Target, a reverse transcriptase zinc-binding domain-containing protein from Setaria (possibly one domain of it): MAIHCYNCVLCNGAVEESMFHLFFTCQFSEVCWEYLGIVWNTTAQPTDMVIEAKQNFGSSAFREIMITGCWGIWCHRNAIIFDSAGISLVTWKATFREELSNTIIRAKPSLKAFLNPWLCNLN

Starting binder, a nanobody: QVQLQESGGGLVQAGGSLRLSCAASGSISDVKRSTWYRQAPGKQREWVATMYKNGTTYYASSVEGRFTLSRDNAKNTVYLQMNSLKPEDTAVYYCNLYEDDIRYWGQGTQVTVSS

This is the structural model for those sequences.
Amino acid sequence: MAIHCYNCVLCNGAVEESMFHLFFTCQFSEVCWEYLGIVWNTTAQPTDMVIEAKQNFGSSAFREIMITGCWGIWCHRNAIIFDSAGISLVTWKATFREELSNTIIRAKPSLKAFLNPWLCNLN
Amino acid sequence: QVQLQESGGGLVQAGGSLRLSCAASGSISDVKRSTWYRQAPGKQREWVATMYKNGTTYYASSVEGRFTLSRDNAKNTVYLQMNSLKPEDTAVYYCNLYEDDIRYWGQGTQVTVSS
């Protein structure tokens, strides 16, 4: 059992890990969100942060994309800690695309109609 | 109030090169990171590249090896050097600077790559 606070593995231990840091303020995670076109105002209250990001993103699919982005960050963090993986935006992108594709398979028609072309255009 | 002006866009043949500039007016003293996005007509805006204050850079896979970020702190200017341009690079390119939890956007500069 760990007694010490863990530092964030996604920024090479530069900052103590918290959920807020891991998902929103870590340099690696910031690039993930920029890649997805999601903009966070991290000085706002958490509820306002999400409302603003959703409004700025301008899509009904914001929730699915955001949750999949977070899941990818979490999975990548765990792979580094438990499986000796290296930090890799390429690996995170692959995880994100796979998980979003699975979401699309199960999505209702209106969500599929947005997400399919959105994912195809994602660089 | 801070304003960003992108420049350096234009028409270029496939295989050619362009250098985009993003110049900040006003008092920007400590940019945490700078990002380039691009948007083709009828498409969503896509991320191109990000550079952090410490020099760490990230590139979209479609541009890696062809595009290079750099900056001149004395001129408050960030550059995107674009080599080996392809028709699919055609888009309006936008600069974004992040300082003190404030995000600044430019108006965009058109890049057109002909075959």

The site was a largely helical surface, with the target's acidic Glu30 and Glu34 beside Gln27, Phe28, Val31, Tyr35 and Leu89. Target loops at 39–43 and the C-terminus also contributed. The starting binder used all three CDRs and part of its framework, including Trp47, which lay against target Val31, Glu34, Tyr35 and Leu89. Numbering is sequential along each chain and follows no antibody scheme.

All structures and binding effects here are computed estimates, and none was measured. Each design was made from, and compared with, the best one so far, called the parent. Mutations are always in the binder.

## Design 1: Lys32His/Asp101His

The predicted binding outcome for Lys32His/Asp101His, relative to the starting binder, was a gain. In CDR1, His32 replaced the lysine's salt bridge to target Glu30 with a hydrogen bond. In CDR3, His101 kept the aspartate's packing against target Thr43 and added a hydrogen bond to Thr42. Binder Thr35 lost its hydrogen bond and packing with target Glu34. The new CDR3 bond may have helped, but neither mutation was tested alone. Both were carried forward.

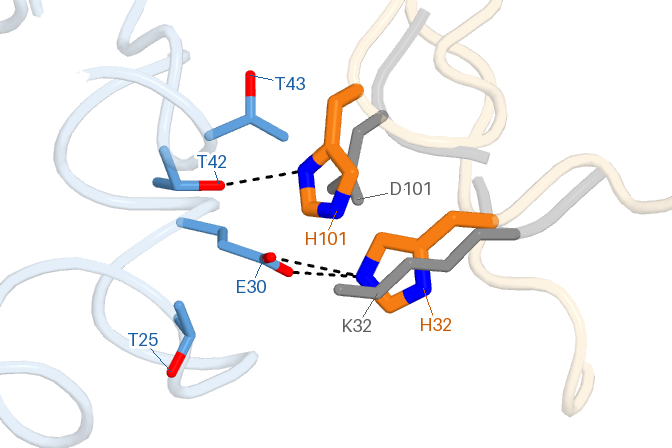
Lys32His and Asp101His with target Thr25, Glu30, Thr42 and Thr43; old side chains are gray, new ones orange and target residues blue. Dashes in these pictures mark polar contacts in a single prediction; the text follows the consensus of the predictions, so the two can differ.

## Design 2: Arg33Glu

Under Arg33Glu, predicted affinity fell sharply. Arg33 in CDR1 had packed against target Glu30 and Glu34 and formed salt bridges with both. The variant could not be placed reliably on the target, probably because the mutation removed those bridges and set a negative charge beside the carboxylates. The parent was kept.

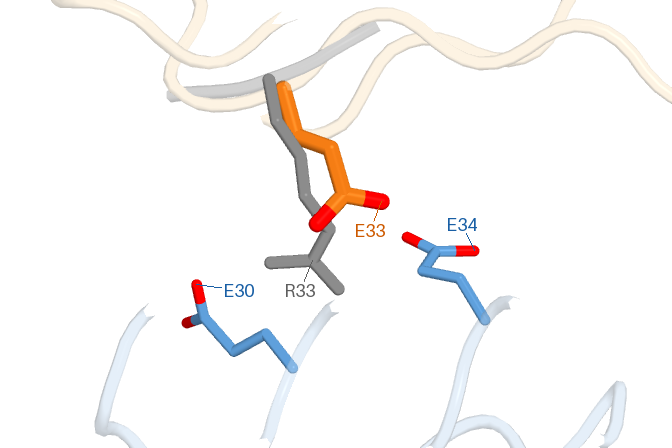
Arg33Glu, overlaid on the parent's pose, with target Glu30 and Glu34.

## Design 3: His32Lys/Thr50Tyr

The His32Lys/Thr50Tyr variant was predicted to bind far less tightly than the parent and was dropped. His32 had hydrogen-bonded to target Glu30, while Thr50 in CDR2 only grazed Glu34. No dependable model of the complex emerged. Since the starting binder had accommodated Lys32, crowding by the tyrosine ring seemed the likelier cause.

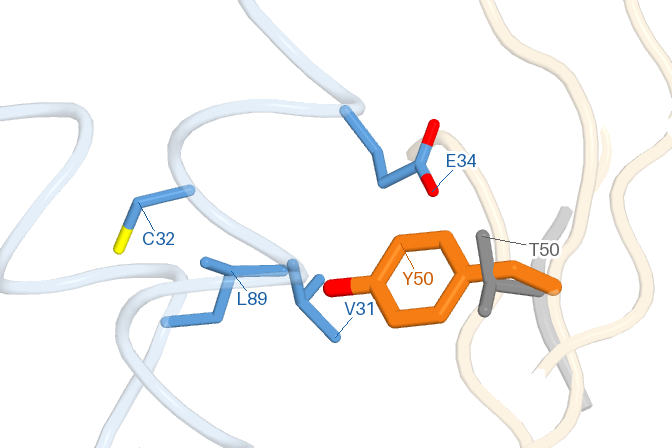
Thr50Tyr, overlaid on the parent's pose, with target Val31, Cys32, Glu34 and Leu89.

## Design 4: Asn54Asp

For Asn54Asp, the computed result was a gain in binding. This CDR2 residue only brushed target Gln27, both as asparagine and as aspartate, and binder Ser62 lost a hydrogen bond to target Asn123. The contacts did not account for the improvement. This design became the parent.

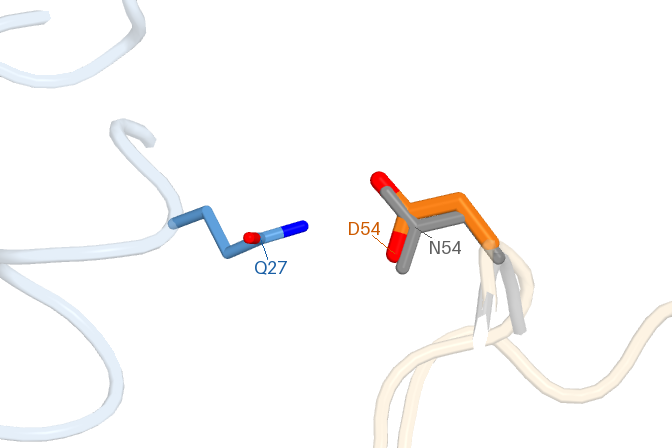
Asn54Asp beside target Gln27.

## Design 5: Thr50Ile

With Thr50Ile, modelled affinity dropped steeply. In the current parent, Thr50 rested against target Val31, and isoleucine reached Glu34 as well. Binder Asp54 gained a hydrogen bond to target Gln27, but binder Arg33 stopped packing against target Glu30 and binder Trp47 against Glu34. A larger, wholly nonpolar side chain beside a carboxylate may have disturbed its neighbours' fit. Thr50 stayed.

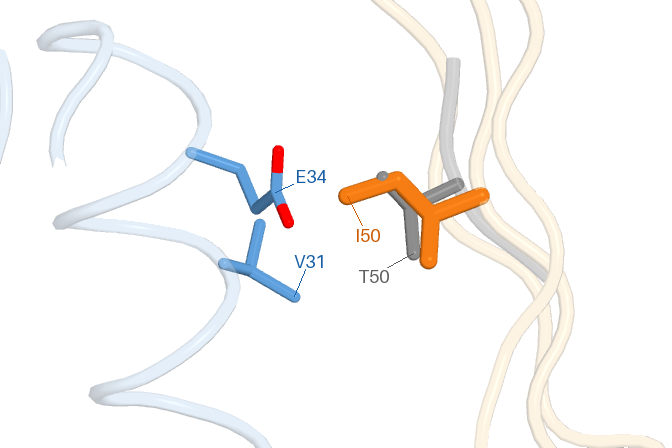
Thr50Ile with target Val31 and Glu34.

## Design 6: Arg33Tyr

The Arg33Tyr complex was predicted to be much weaker than the parent's. Tyrosine still packed against target Glu30 and Glu34 and hydrogen-bonded to Glu34, but the salt bridges were gone. Binder Thr50 also lost contact with target Val31. Packing and a neutral hydrogen bond apparently could not replace the positive charge, and Arg33 was retained.

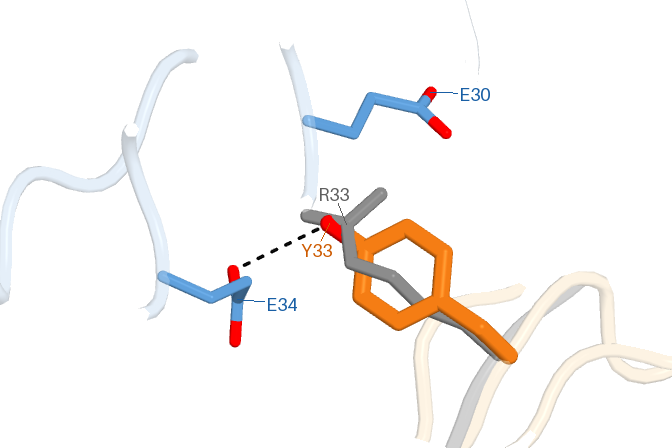
Arg33Tyr with target Glu30 and Glu34.

## Design 7: Tyr52Phe/Glu99Lys

The predicted outcome for Tyr52Phe/Glu99Lys was a gain over the parent. In CDR2, Phe52 gave up the tyrosine's hydrogen bonds to target Glu30 and the Gln27 backbone, while its ring stayed against Gln27, Glu30 and Val31. Binder Asp54 gained a hydrogen bond to target Gln27 and binder Tyr58 gained packing with target Phe28, although binder His101 lost its bond to target Thr42.

Residue 99 in CDR3 made no lasting contact in either form, but its charge reversal may have suited the acidic site at a distance. The two effects could not be separated, and both mutations entered the parent.

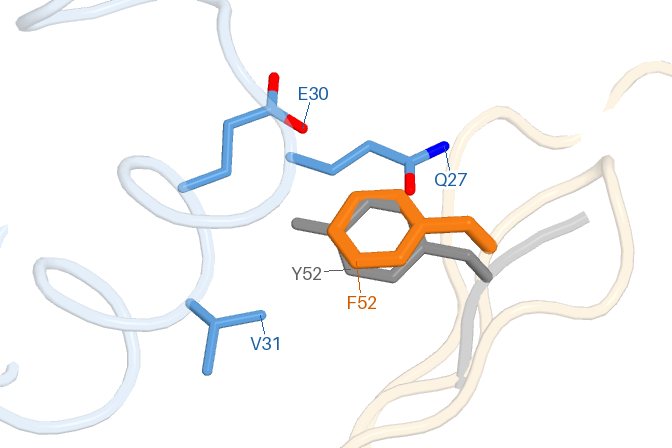
Tyr52Phe with target Gln27, Glu30 and Val31.

## Design 8: Ser34Ala/Thr57Leu

Under Ser34Ala/Thr57Leu, predicted affinity stayed about level. Neither binder position, 34 in CDR1 or 57 in CDR2, touched the target consistently before or after, which probably explains the tolerance. The parent was unchanged.

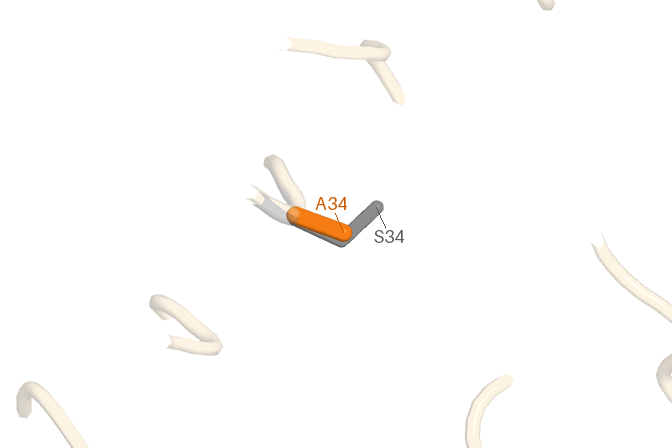
Ser34Ala, with no target residue near enough to draw.

## Design 9: Ser34Ala/Arg103His

The Ser34Ala/Arg103His variant was expected to bind about as tightly as the parent. Binder Ala34 again made no stable contact. In CDR3, His103 kept the arginine's packing against target Val39 but lost its salt bridge to Glu34. That glutamate also lost a hydrogen bond from binder Tyr37 and picked up bonds from binder Thr35 and Thr50, which may have compensated. The variant was not adopted.

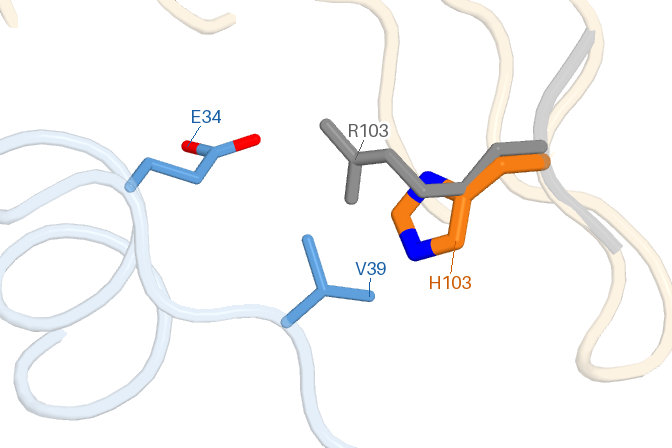
Arg103His with target Glu34 and Val39.

## Design 10: Thr35Asp/Asp54Val

The computed outcome for Thr35Asp/Asp54Val was a large loss of binding. Binder Thr35 in CDR1 had sat just within reach of target Glu34, and binder Asp54 had hydrogen-bonded to target Gln27. The variant's placement was uncertain. Repulsion between the new aspartate and target Glu34 could have been responsible, as could valine's inability to make the Gln27 bond. Neither mutation was kept.

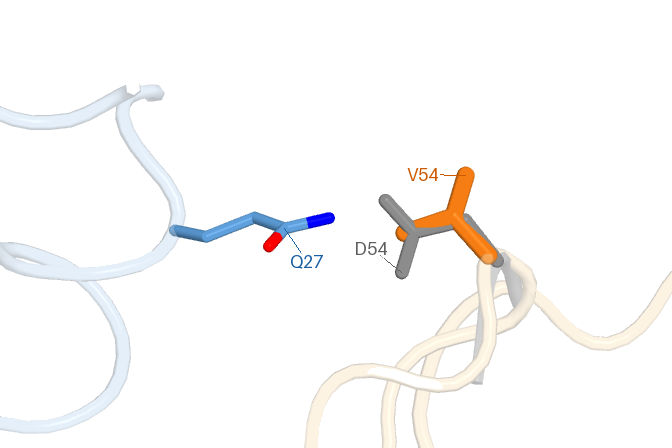
Asp54Val, overlaid on the parent's pose, beside target Gln27.

## Design 11: Arg33Asn/Arg103His

With Arg33Asn/Arg103His, expected affinity went far down, and no trustworthy binding pose was found. The mutations removed both arginines that had formed salt bridges with the target's glutamates. Because design 9 had tolerated His103, the short, neutral Asn33 was the stronger suspect, though losing the charges together may have compounded the effect. The parent stood.

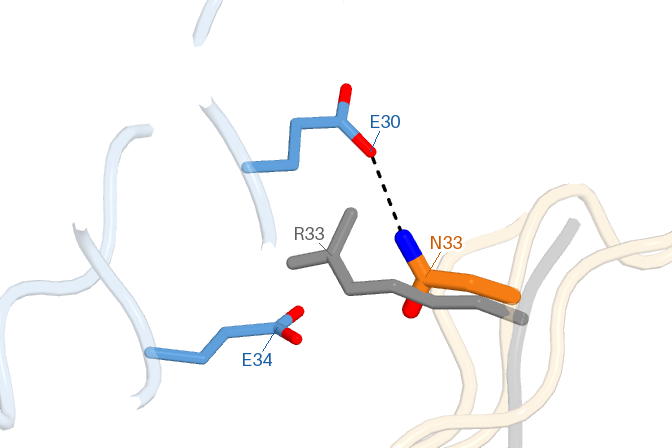
Arg33Asn with target Glu30 and Glu34.

## Design 12: Thr50Tyr/Tyr98Met

The Thr50Tyr/Tyr98Met variant was modelled as binding far more weakly than the parent and was set aside. Thr50 had lain against target Val31, and Tyr98 in CDR3 had made only glancing contact with target Trp40. The complex could not be modelled with confidence. This fitted the earlier signs of limited room at binder position 50, although Met98 may have contributed.

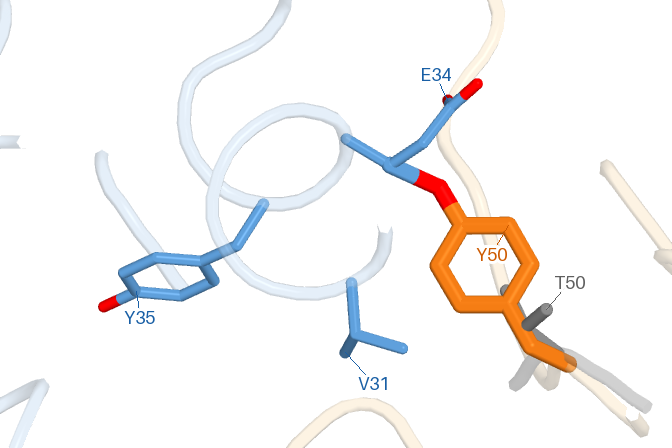
Thr50Tyr with target Val31, Glu34 and Tyr35.

## Design 13: Thr35Asp/Thr56Ile

For Thr35Asp/Thr56Ile, the predicted result was a heavy loss. Binder Asp35 lacked even the threonine's marginal contact with target Glu34, while residue 56 in CDR2 skimmed target Gln27 in both forms. The framework shifted, with binder Gln44 and Glu46 losing their packing against target Asn121 and Asn123, and binder Ser61 bonding to target Lys93. Charge repulsion at Asp35 would fit design 10 too, but was never isolated. The parent was kept.

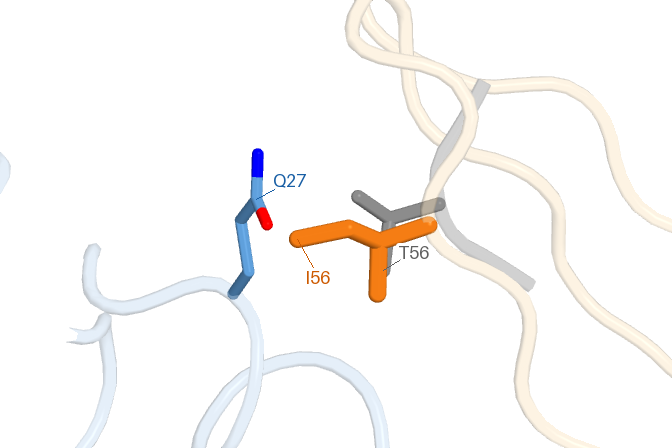
Thr56Ile beside target Gln27.

## Design 14: Arg33Thr/Phe52Ser

Under Arg33Thr/Phe52Ser, computed affinity declined greatly. Thr33 packed against and hydrogen-bonded to target Glu34, but formed no salt bridge and did not reach Glu30. Ser52 retained only Gln27 of the ring's target partners, leaving Glu30 and Val31. Binder Trp47 also came away from target Val31. The loss of charge and of aromatic cover may both have mattered, and the design was dropped.

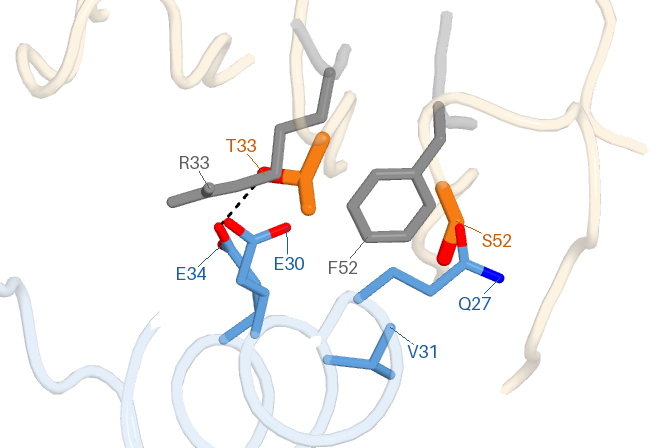
Arg33Thr and Phe52Ser with target Gln27, Glu30, Val31 and Glu34.

## Design 15: Thr35Ile/Tyr58Leu

The Thr35Ile/Tyr58Leu complex was predicted to be far less tight than the parent's, and its arrangement was unresolved. Binder Thr35 had lightly touched target Glu34, and Tyr58 in CDR2 had covered target Phe28 and Val31. Leucine may have fitted that patch less well than a flat ring, or isoleucine may have been unsuitable beside the carboxylate. Neither was carried forward.

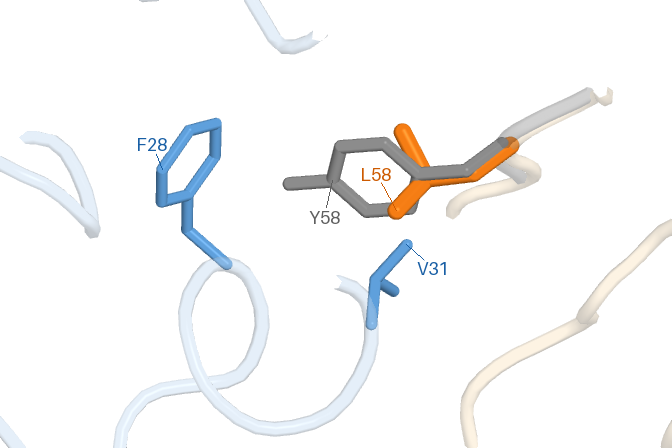
Tyr58Leu, overlaid on the parent's pose, with target Phe28 and Val31.

## Design 16: Ser34Ala

The predicted binding outcome for Ser34Ala alone was a wash. Neither serine nor alanine at this binder position engaged the target steadily. This suggested that Thr57Leu and Arg103His had also been roughly neutral in designs 8 and 9. The parent remained.

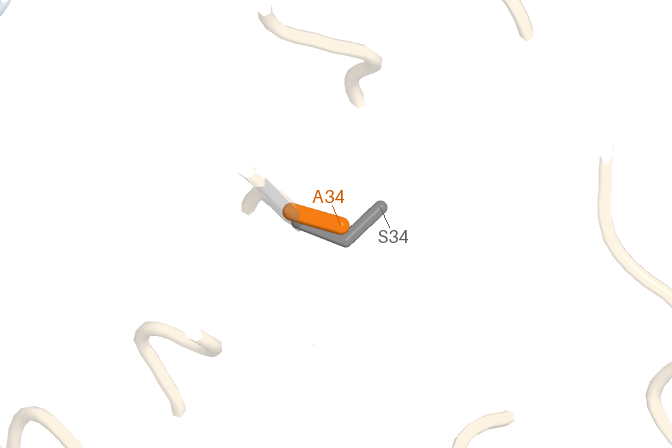
Ser34Ala, with no target residue in drawing range.

## Best design

Design 7 was the best overall, carrying Lys32His/Tyr52Phe/Asn54Asp/Glu99Lys/Asp101His. It was predicted to bind far better than the starting nanobody, with a confidently modelled interface.

Final sequence: QVQLQESGGGLVQAGGSLRLSCAASGSISDVHRSTWYRQAPGKQREWVATMFKDGTTYYASSVEGRFTLSRDNAKNTVYLQMNSLKPEDTAVYYCNLYKDHIRYWGQGTQVTVSS

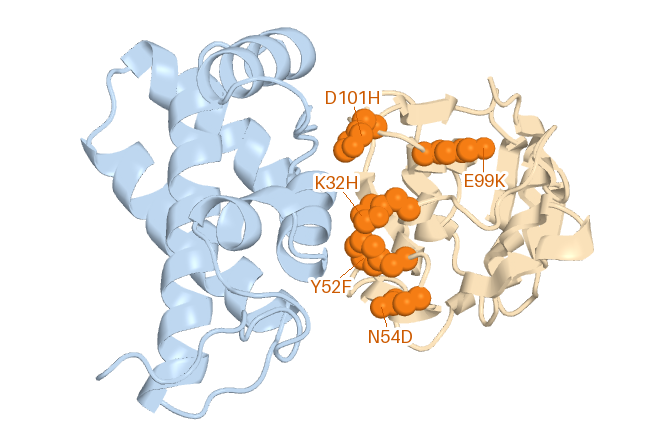
The final complex, with the target pale blue, the binder pale orange and side chains that differ from the start as orange spheres.

## What the predictions favored

The clearest preference was for arginine at binder position 33, bridging target Glu30 and Glu34. Every design that replaced it was predicted to bind far worse, even when packing and hydrogen bonding remained. Binder His32 and Tyr37 supplied hydrogen bonds to the same acidic pair, while the salt bridge from binder Arg103 appeared replaceable.

Around target Val31, the favored design placed aromatic side chains at binder positions 47, 52 and 58. Position 52 did not appear to need a hydroxyl. The evidence for the rings was indirect, since Trp47 was never varied and the rings at 52 and 58 were removed only alongside other mutations. At the edges, binder Asp54 bonded to target Gln27, binder His101 lay against target Thr43, and binder Gln44 and Glu46 met the target's C-terminus. Binder Lys99 accompanied a predicted gain without steady contact, and binder positions 34 and 57 tolerated the changes tried.

The predictions favored keeping small, polar threonines at binder positions 35 and 50. They argued against losing the positive charge at 33, against bulkier side chains at 50 and, less certainly, against aspartate or isoleucine at 35, next to target Glu34.